# Mutating a nanobody against a HicB-like antitoxin

The target was a bacterial protein containing a HicB-like antitoxin domain.

Target sequence: MHNEFTAIVERDGKWFIAHCPEVPGANGQGKTKAECLKSLGAAIQLILDDRRDDALRGLPAGAKRELVAIG

Starting nanobody, numbered sequentially along the chain: QVQLVESGGGLVQAGGSLRLSCAASGRTFSDYAMAWFRRAPGKEREFVAAINRSGRSTYYTDSVKGRFTISRDHAKNTVSLQMNSLRPEDTAVYYCAADGLRGLGERFVDSWGQGTRVTVSA

This is the structural model for those sequences.
Amino acid sequence: MHNEFTAIVERDGKWFIAHCPEVPGANGQGKTKAECLKSLGAAIQLILDDRRDDALRGLPAGAKRELVAIG
Amino acid sequence: QVQLVESGGGLVQAGGSLRLSCAASGRTFSDYAMAWFRRAPGKEREFVAAINRSGRSTYYTDSVKGRFTISRDHAKNTVSLQMNSLRPEDTAVYYCAADGLRGLGERFVDSWGQGTRVTVSA
Repeated sequence: MHNEFTAIVERDGKWFIAHCPEVPGANGQGKTKAECLKSLGAAIQLILDDRRDDALRGLPAGAKRELVAIG
Repeated sequence: QVQLVESGGGLVQAGGSLRLSCAASGRTFSDYAMAWFRRAPGKEREFVAAINRSGRSTYYTDSVKGRFTISRDHAKNTVSLQMNSLRPEDTAVYYCAADGLRGLGERFVDSWGQGTRVTVSA
């Protein structure tokens, strides 16, 4: 099992462009499809890291952060 | 609606170092993921580095990994790019960008600075 995200890929002139429906705001672009998907994957990761940071803001003293794997 | 001003560009020898700075004003700086792009003579503007809103996560184009470091300072509303081990192919106008995280490409950027020129001599 992998963490996988949906990429919707289109052409825009000489560029491949993509977005991820599961992660609003995540976009990618590249001169090849592979570059485009790599770009999108990086955007997804950085947005998800921001969401995690936001969710952890203001935790009460004594609260513990734990990691749970899925899949 | 955020205003961005880059500084710190100049002429440097290959192997040298340079620190670029981007001052942000206007809207709340912490609402923006930030990025650096560059445009070499005769080429399209290309992504260099991005940093998320908190400053904890970064991403770099392959050609600068290990040599460049992006950072941000929320107290000073600045984004910096530390450039080490500079090469002539790093010669470009460097642009600070707001919201460049979302696509890692210029078409997704919300706001641009005017650019600062970096020239790396052999």

All structures here were predicted, and every verdict on binding was calculated from their interfaces rather than measured.

## S57N and R107M

The first variant combined S57N in the nanobody's CDR2 loop with R107M in CDR3. S57 had hydrogen-bonded to target D49, while R107 had formed a salt bridge with target D12 and rested against I17 and Q29.

The pair was predicted to be very harmful, so the starting design remained the current lead. The variant could not be placed reliably on the target. Losing the charge opposite D12 may have mattered, but the two effects could not be separated.

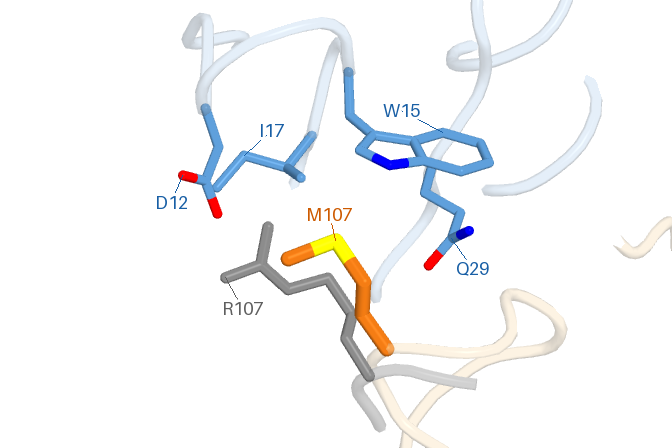
R107M beside target D12, W15, I17 and Q29, with the old side chain gray, the new one orange and target residues blue. In every panel, a dashed line is a polar contact in that particular model; some don't hold up in repeat predictions, and the text doesn't count them.

## A50V and G105A

A50V in CDR2 and G105A in CDR3 enlarged two small residues. A50 had only grazed L46 on a target helix, and G105 had just reached Q29 on a target strand.

The calculation favored this variant, and it became the current lead. V50 packed on L46, while A105 lay against target G28 and Q29 and hydrogen-bonded to N27 through its backbone. Binder L104 gained a main-chain hydrogen bond with N27, and binder E44 and S54 gained bonds to target W15 and D50, respectively, although some packing was lost elsewhere. Together the added methyl groups probably filled small gaps and settled CDR3 along the strand.

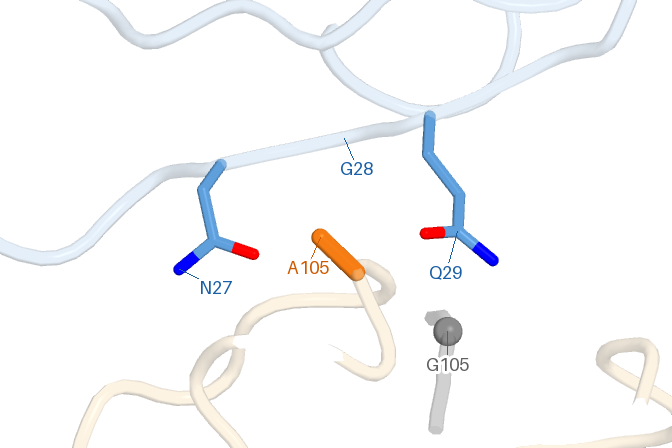
G105A with target N27, G28 and Q29.

## Y59L and A105R

Y59L replaced a CDR2 tyrosine that had leaned on target A42, and A105R lengthened the alanine lying along target N27, G28 and Q29.

By the model, this variant was far less likely to bind than the current lead, and no dependable complex emerged. Arginine may have been too bulky so near the strand, though removing the aromatic ring could also have been responsible.

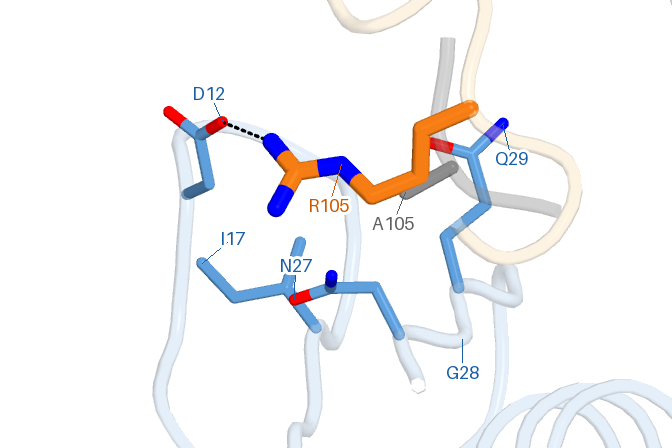
A105R with target D12, I17, N27, G28 and Q29.

## N52D

N52D turned a CDR2 amide into a carboxylate of nearly the same shape. N52 had packed against target L46 and D50 and hydrogen-bonded to D50.

This single mutation was expected to hurt badly. The binding arrangement became too uncertain to inspect, but charge repulsion is a reasonable inference. Asparagine can donate a hydrogen bond to an aspartate, whereas a second ionized aspartate cannot, and this stretch of the target also carried D49, D53 and D54.

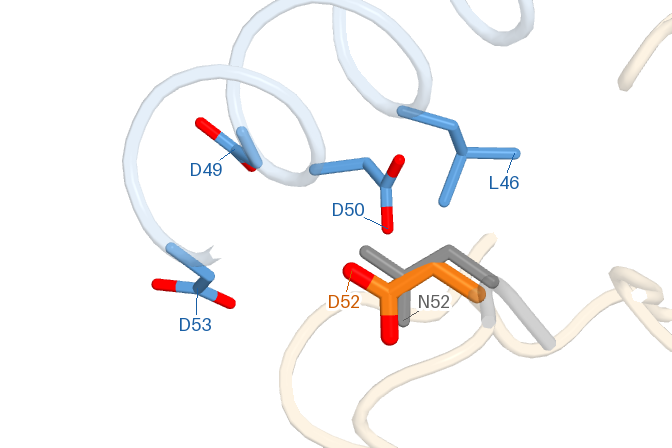
N52D with target L46, D49, D50 and D53.

## S57R

S57R put a long, positive side chain where the CDR2 serine had touched and hydrogen-bonded to target D49.

The calculation disfavored it. Yet the arginine formed a salt bridge with D49 and packed on target Q45 and L46, so the contacts did not explain the loss. Possibly an exposed salt bridge failed to repay the cost of fitting a large, flexible side chain where a short one already reached.

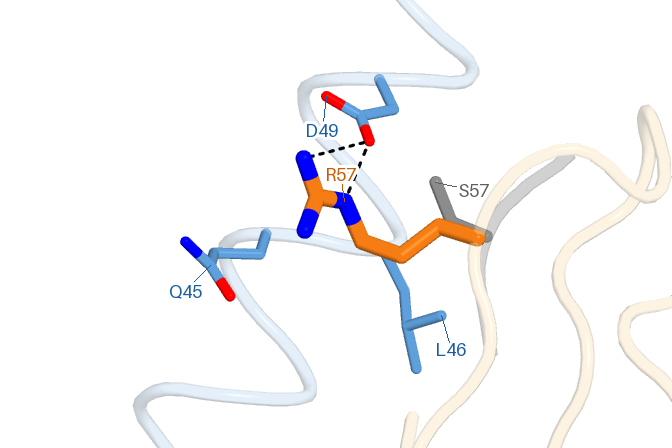
Binder S57R with target Q45, L46 and D49.

## R107I

In CDR3, R107I substituted a branched hydrocarbon for the arginine that had paired with target D12 and packed on I17.

The mutation was predicted to be harmful. I107 kept the I17 contact, and binder L104 picked up target A43, but the salt bridge was gone. This suggested that packing alone did not replace the arginine's charge.

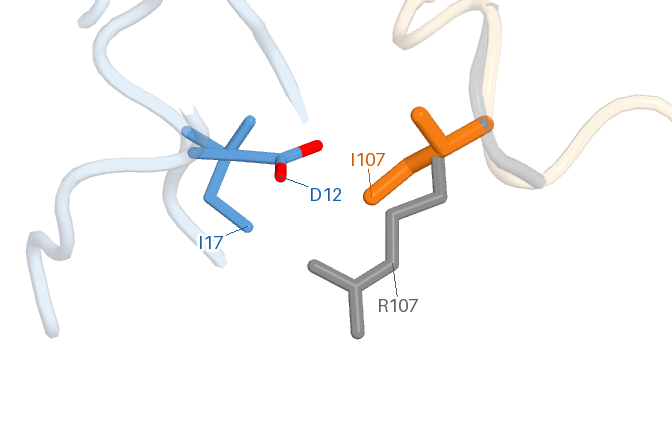
R107I with target D12 and I17.

## N52F and R56G

N52F and R56G both altered CDR2. N52 had touched target L46 and hydrogen-bonded to D50, and R56 had lain against target D53 in a salt bridge.

The pair was strongly disfavored by the calculation, which found no convincing way to dock the variant. Each mutation removed a polar partner for the acidic helix, and phenylalanine also added bulk, so either could have caused the damage.

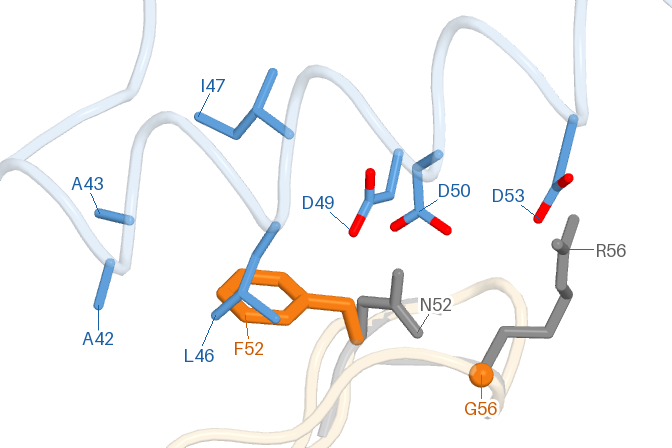
N52F and R56G laid onto the earlier design's pose, with target residues including L46, D49, D50 and D53.

## S57R and G103N

S57R returned alongside G103N in CDR3. The serine had bonded to target D49, while G103 had only brushed target G25, N27 and A43.

This variant was much less likely to bind, by the model, a larger setback than S57R alone. The arginine made the same contacts as before, and N103 scarcely reached G25. Meanwhile binder L104, A105 and E106 lost backbone hydrogen bonds to target N27 and Q29. The extra harm pointed to G103N, perhaps because the loop needed glycine's small size or flexibility to follow the strand.

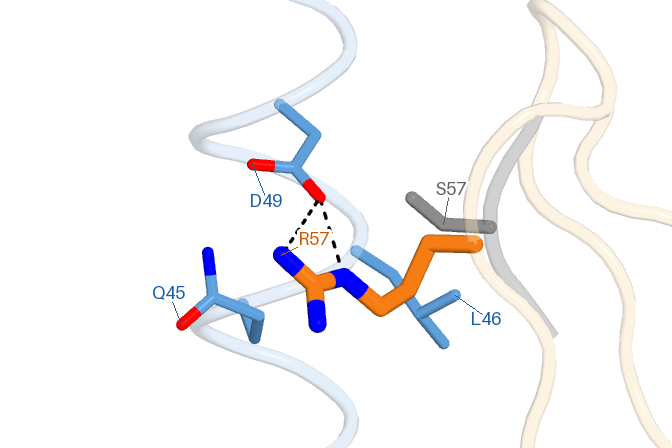
Binder S57R near target Q45, L46 and D49.

## L101F

L101F introduced an aromatic ring into CDR3 where leucine had rested on target G25.

It was predicted to be harmless but brought no gain, and the current lead stayed. F101 packed on the same glycine and found no further partner, so the extra bulk apparently went unused.

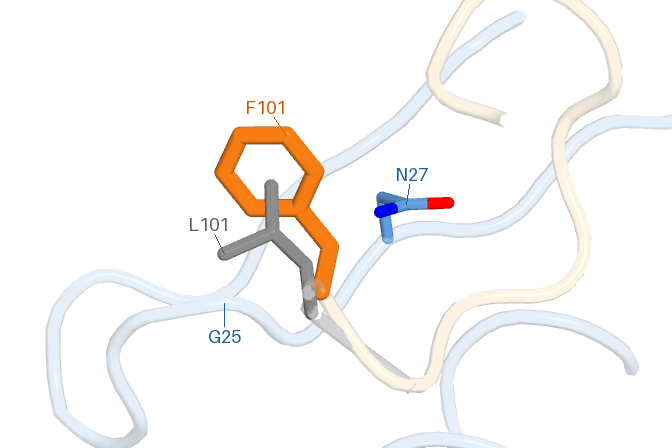
L101F with target G25 and N27.

## R53Y and S57Y

R53Y and S57Y placed two tyrosines in CDR2. R53 had held target D50 through packing and a backbone hydrogen bond and had formed a salt bridge with target D54. S57 had bonded to target D49.

Together they were expected to hurt greatly. Y53 preserved the D50 contacts but lost the salt bridge, and Y57 spread over target A42, Q45, L46 and D49 without the serine's hydrogen bond. Broader packing seemed a poor exchange for polar interactions with these aspartates.

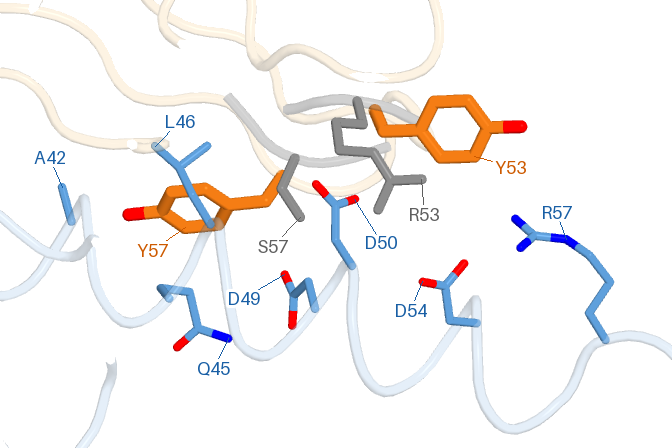
Binder R53Y and S57Y with target residues including A42, L46, D49, D50 and D54.

## R56Y and R107H

R56Y in CDR2 and R107H in CDR3 each replaced an arginine. R56 had paired with target D53, and R107 had paired with target D12 while touching I17.

The model made binding far less likely and left the nanobody's placement unresolved. Tyrosine is neutral, as histidine mostly is at neutral pH, so the loss of positive charge was a plausible cause.

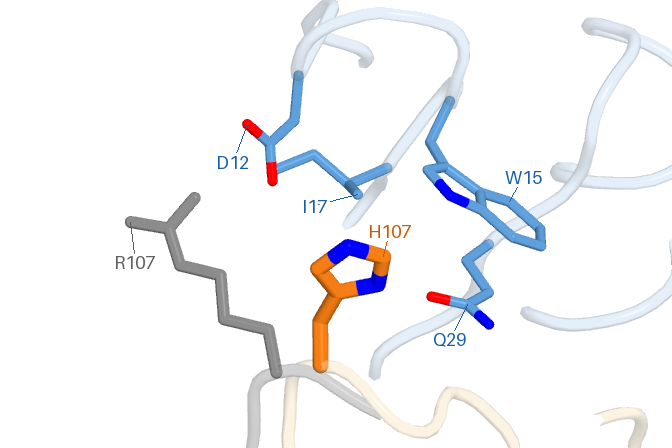
R107H with target D12, W15, I17 and Q29.

## S57K and L104Y

S57K changed the CDR2 partner of target D49. L104Y changed a CDR3 leucine that had packed on target S39 while its backbone bonded to N27.

The combination was predicted to be harmful. K57 touched target L46 and D49 without a salt bridge, and Y104 bonded to the S39 backbone and reached A42. CDR2 gained other contacts with D49, but binder positions 104 to 106 lost their backbone bonds to N27 and Q29. Gains on the helix probably failed to make up for losses on the strand.

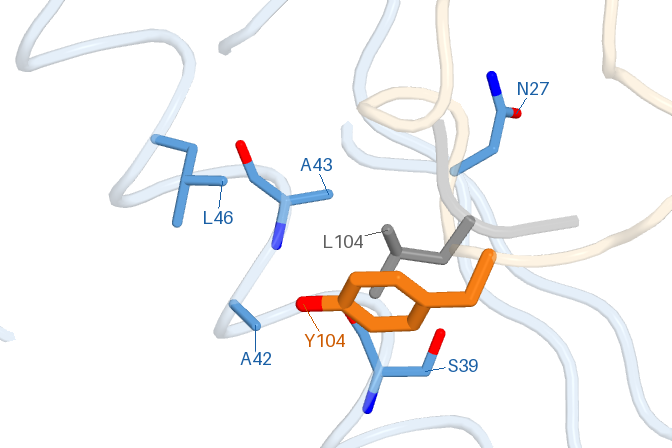
L104Y with target N27, S39, A42, A43 and L46.

## S54R and L101G

S54R lengthened a CDR2 serine that had hydrogen-bonded to target D50 and D53, and L101G removed the CDR3 side chain that had rested on target G25.

The pair was expected to help, and both mutations joined A50V and G105A in the current lead. Binder R54 kept the backbone bond to D50, packed along target D50, D53 and R57, and formed a salt bridge with target D54. Binder R56 also paired with target D49, while G101 merely skimmed target I47. Attraction to the aspartates plausibly outweighed repulsion from target R57, although a more flexible CDR3 may also have contributed.

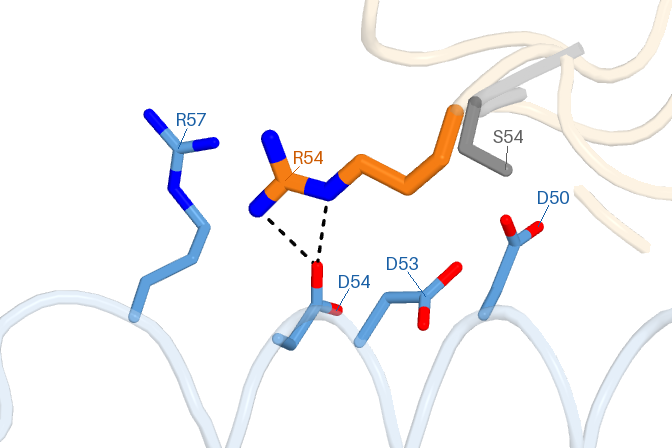
Binder S54R with target D50, D53, D54 and R57.

## L104N and A105Q

L104N and A105Q made two CDR3 neighbors polar. Both had bonded to target N27 through their backbones, with L104 packing on target S39 and A105 on G28 and Q29.

The calculation disfavored the variant. N104 hydrogen-bonded to S39 and Q105 to the G28 backbone, but their backbone bonds to N27 disappeared, as did that from binder E106 to Q29. Salt bridges from binder E44 to target K31 and from binder R56 to target D49 also went. The new side-chain bonds seemed to come at the expense of a better backbone fit.

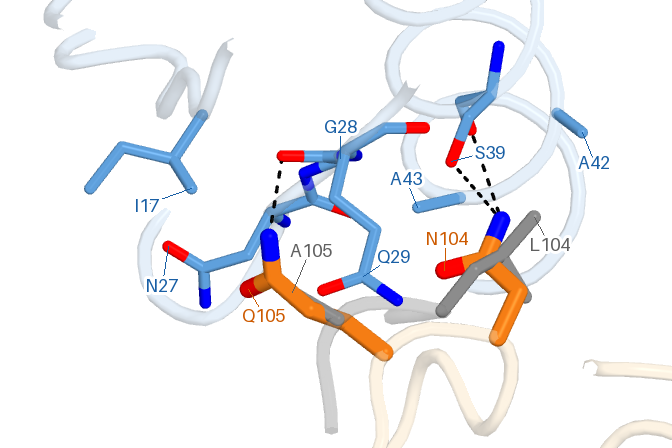
L104N and A105Q with target residues including N27, G28, Q29 and S39.

## R54K and R102V

R54K kept the positive charge of the CDR2 arginine, which had paired with target D54 and touched target D50, D53 and R57. R102V shortened a CDR3 residue only loosely in touch with target G25, N27, A43 and I47.

By the model, binding was about equally likely, so neither mutation was kept. K54 retained the salt bridge but packed less widely, and binder R56 lost its pairing with target D49. V102 packed on target A43, L46 and I47 and made a main-chain bond with G25. Gains and losses may have cancelled.

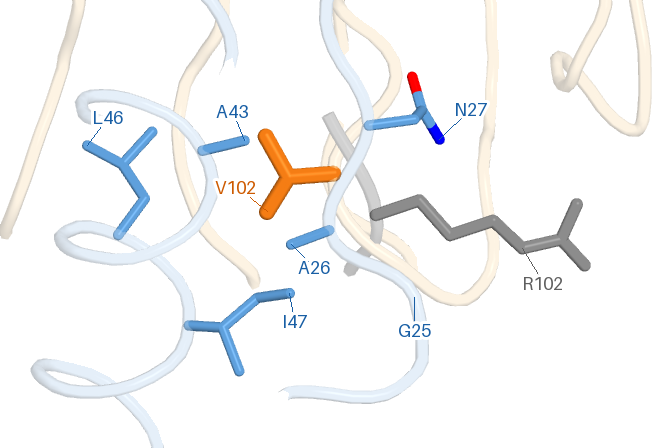
R102V with target G25, A26, N27, A43, L46 and I47.

## V50R and L104T

V50R put a charge where the CDR2 valine had packed on target L46. L104T shortened the CDR3 leucine that had touched target S39 and bonded to N27.

This variant was predicted to be severely harmful and yielded no trustworthy complex. Arginine probably suited the hydrophobic spot poorly, and threonine, which branches next to the backbone, may have disturbed the loop.

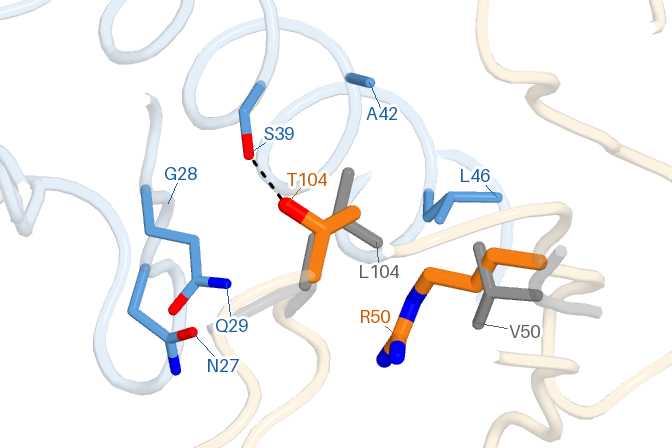
V50R and L104T with target N27, G28, Q29, S39, A42 and L46.

## A105S

A105S added a hydroxyl to the CDR3 alanine that had lain on target G28 and Q29 with its backbone bonded to N27.

The mutation was expected to hurt. S105 hydrogen-bonded to Q29 but gave up the N27 bond and the G28 contact, and binder E106 lost its backbone bond to Q29. As in the variant containing Q105, a polar group here appeared to compete with the backbone's own bonding.

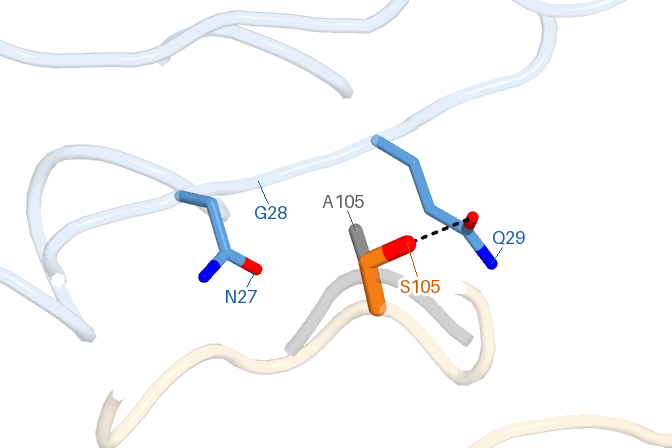
A105S with target N27, G28 and Q29.

## R102G

R102G removed the CDR3 arginine side chain at a position that had made only glancing contact with target G25, N27, A43 and I47.

The calculation favored it, making this variant the current lead. G102 itself hardly touched the target, but binder G103 gained a main-chain hydrogen bond with target G25, L104 packed on target A43, and S57 reached target L46. Removing an underused side chain probably let the surrounding residues sit closer.

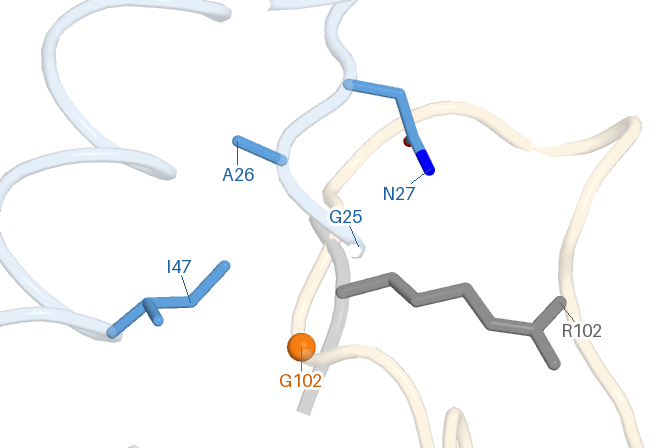
R102G with target G25, A26, N27 and I47.

## The final design and what this target wants

The best design carried A50V, S54R, L101G, R102G and G105A and was, by the model, far more likely to bind than the starting nanobody.

Final sequence: QVQLVESGGGLVQAGGSLRLSCAASGRTFSDYAMAWFRRAPGKEREFVAVINRRGRSTYYTDSVKGRFTISRDHAKNTVSLQMNSLRPEDTAVYYCAADGGGGLAERFVDSWGQGTRVTVSA

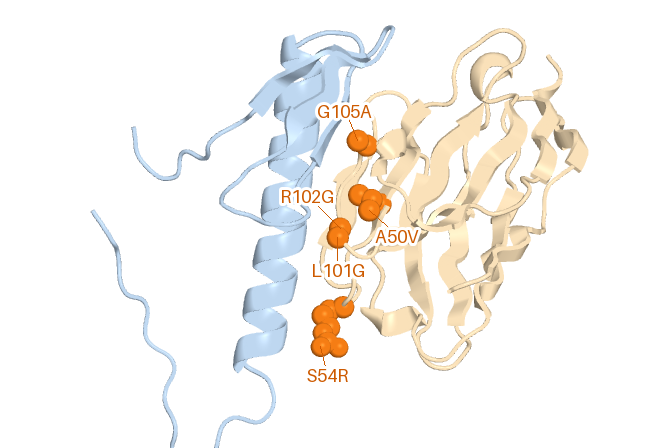
The final complex, with the target pale blue, the binder pale orange and side chains that differ from the start as orange spheres.

Opposite the target's acidic helix, at D49, D50, D53 and D54, the predictions favored a CDR2 with arginines at 53, 54 and 56 and compact hydrogen-bond donors at N52 and S57. Placement mattered, since arginine at binder position 57 was disfavored despite its salt bridge. Binder V50 and Y59 covered target L46 and A42, and framework E44 and D62 paired with target lysines.

Along target G25 to Q29, the predictions favored a CDR3 whose backbone could lie close and hydrogen-bond, with glycines at 102 and 103, leucine at 104 and alanine at 105. Position 101 was tolerant. Arginine was preferred at 107, beside target D12 and I17, although only its I17 contact remained in the final model.

The calculations argued against an acid at binder position 52, the removal of salt-bridging arginines, large side chains at 57, and bulky or polar replacements at 103 to 105, though several of these warnings rested on paired mutations. Every variant that traded CDR3's backbone hydrogen bonds for new side-chain contacts was predicted to bind less well.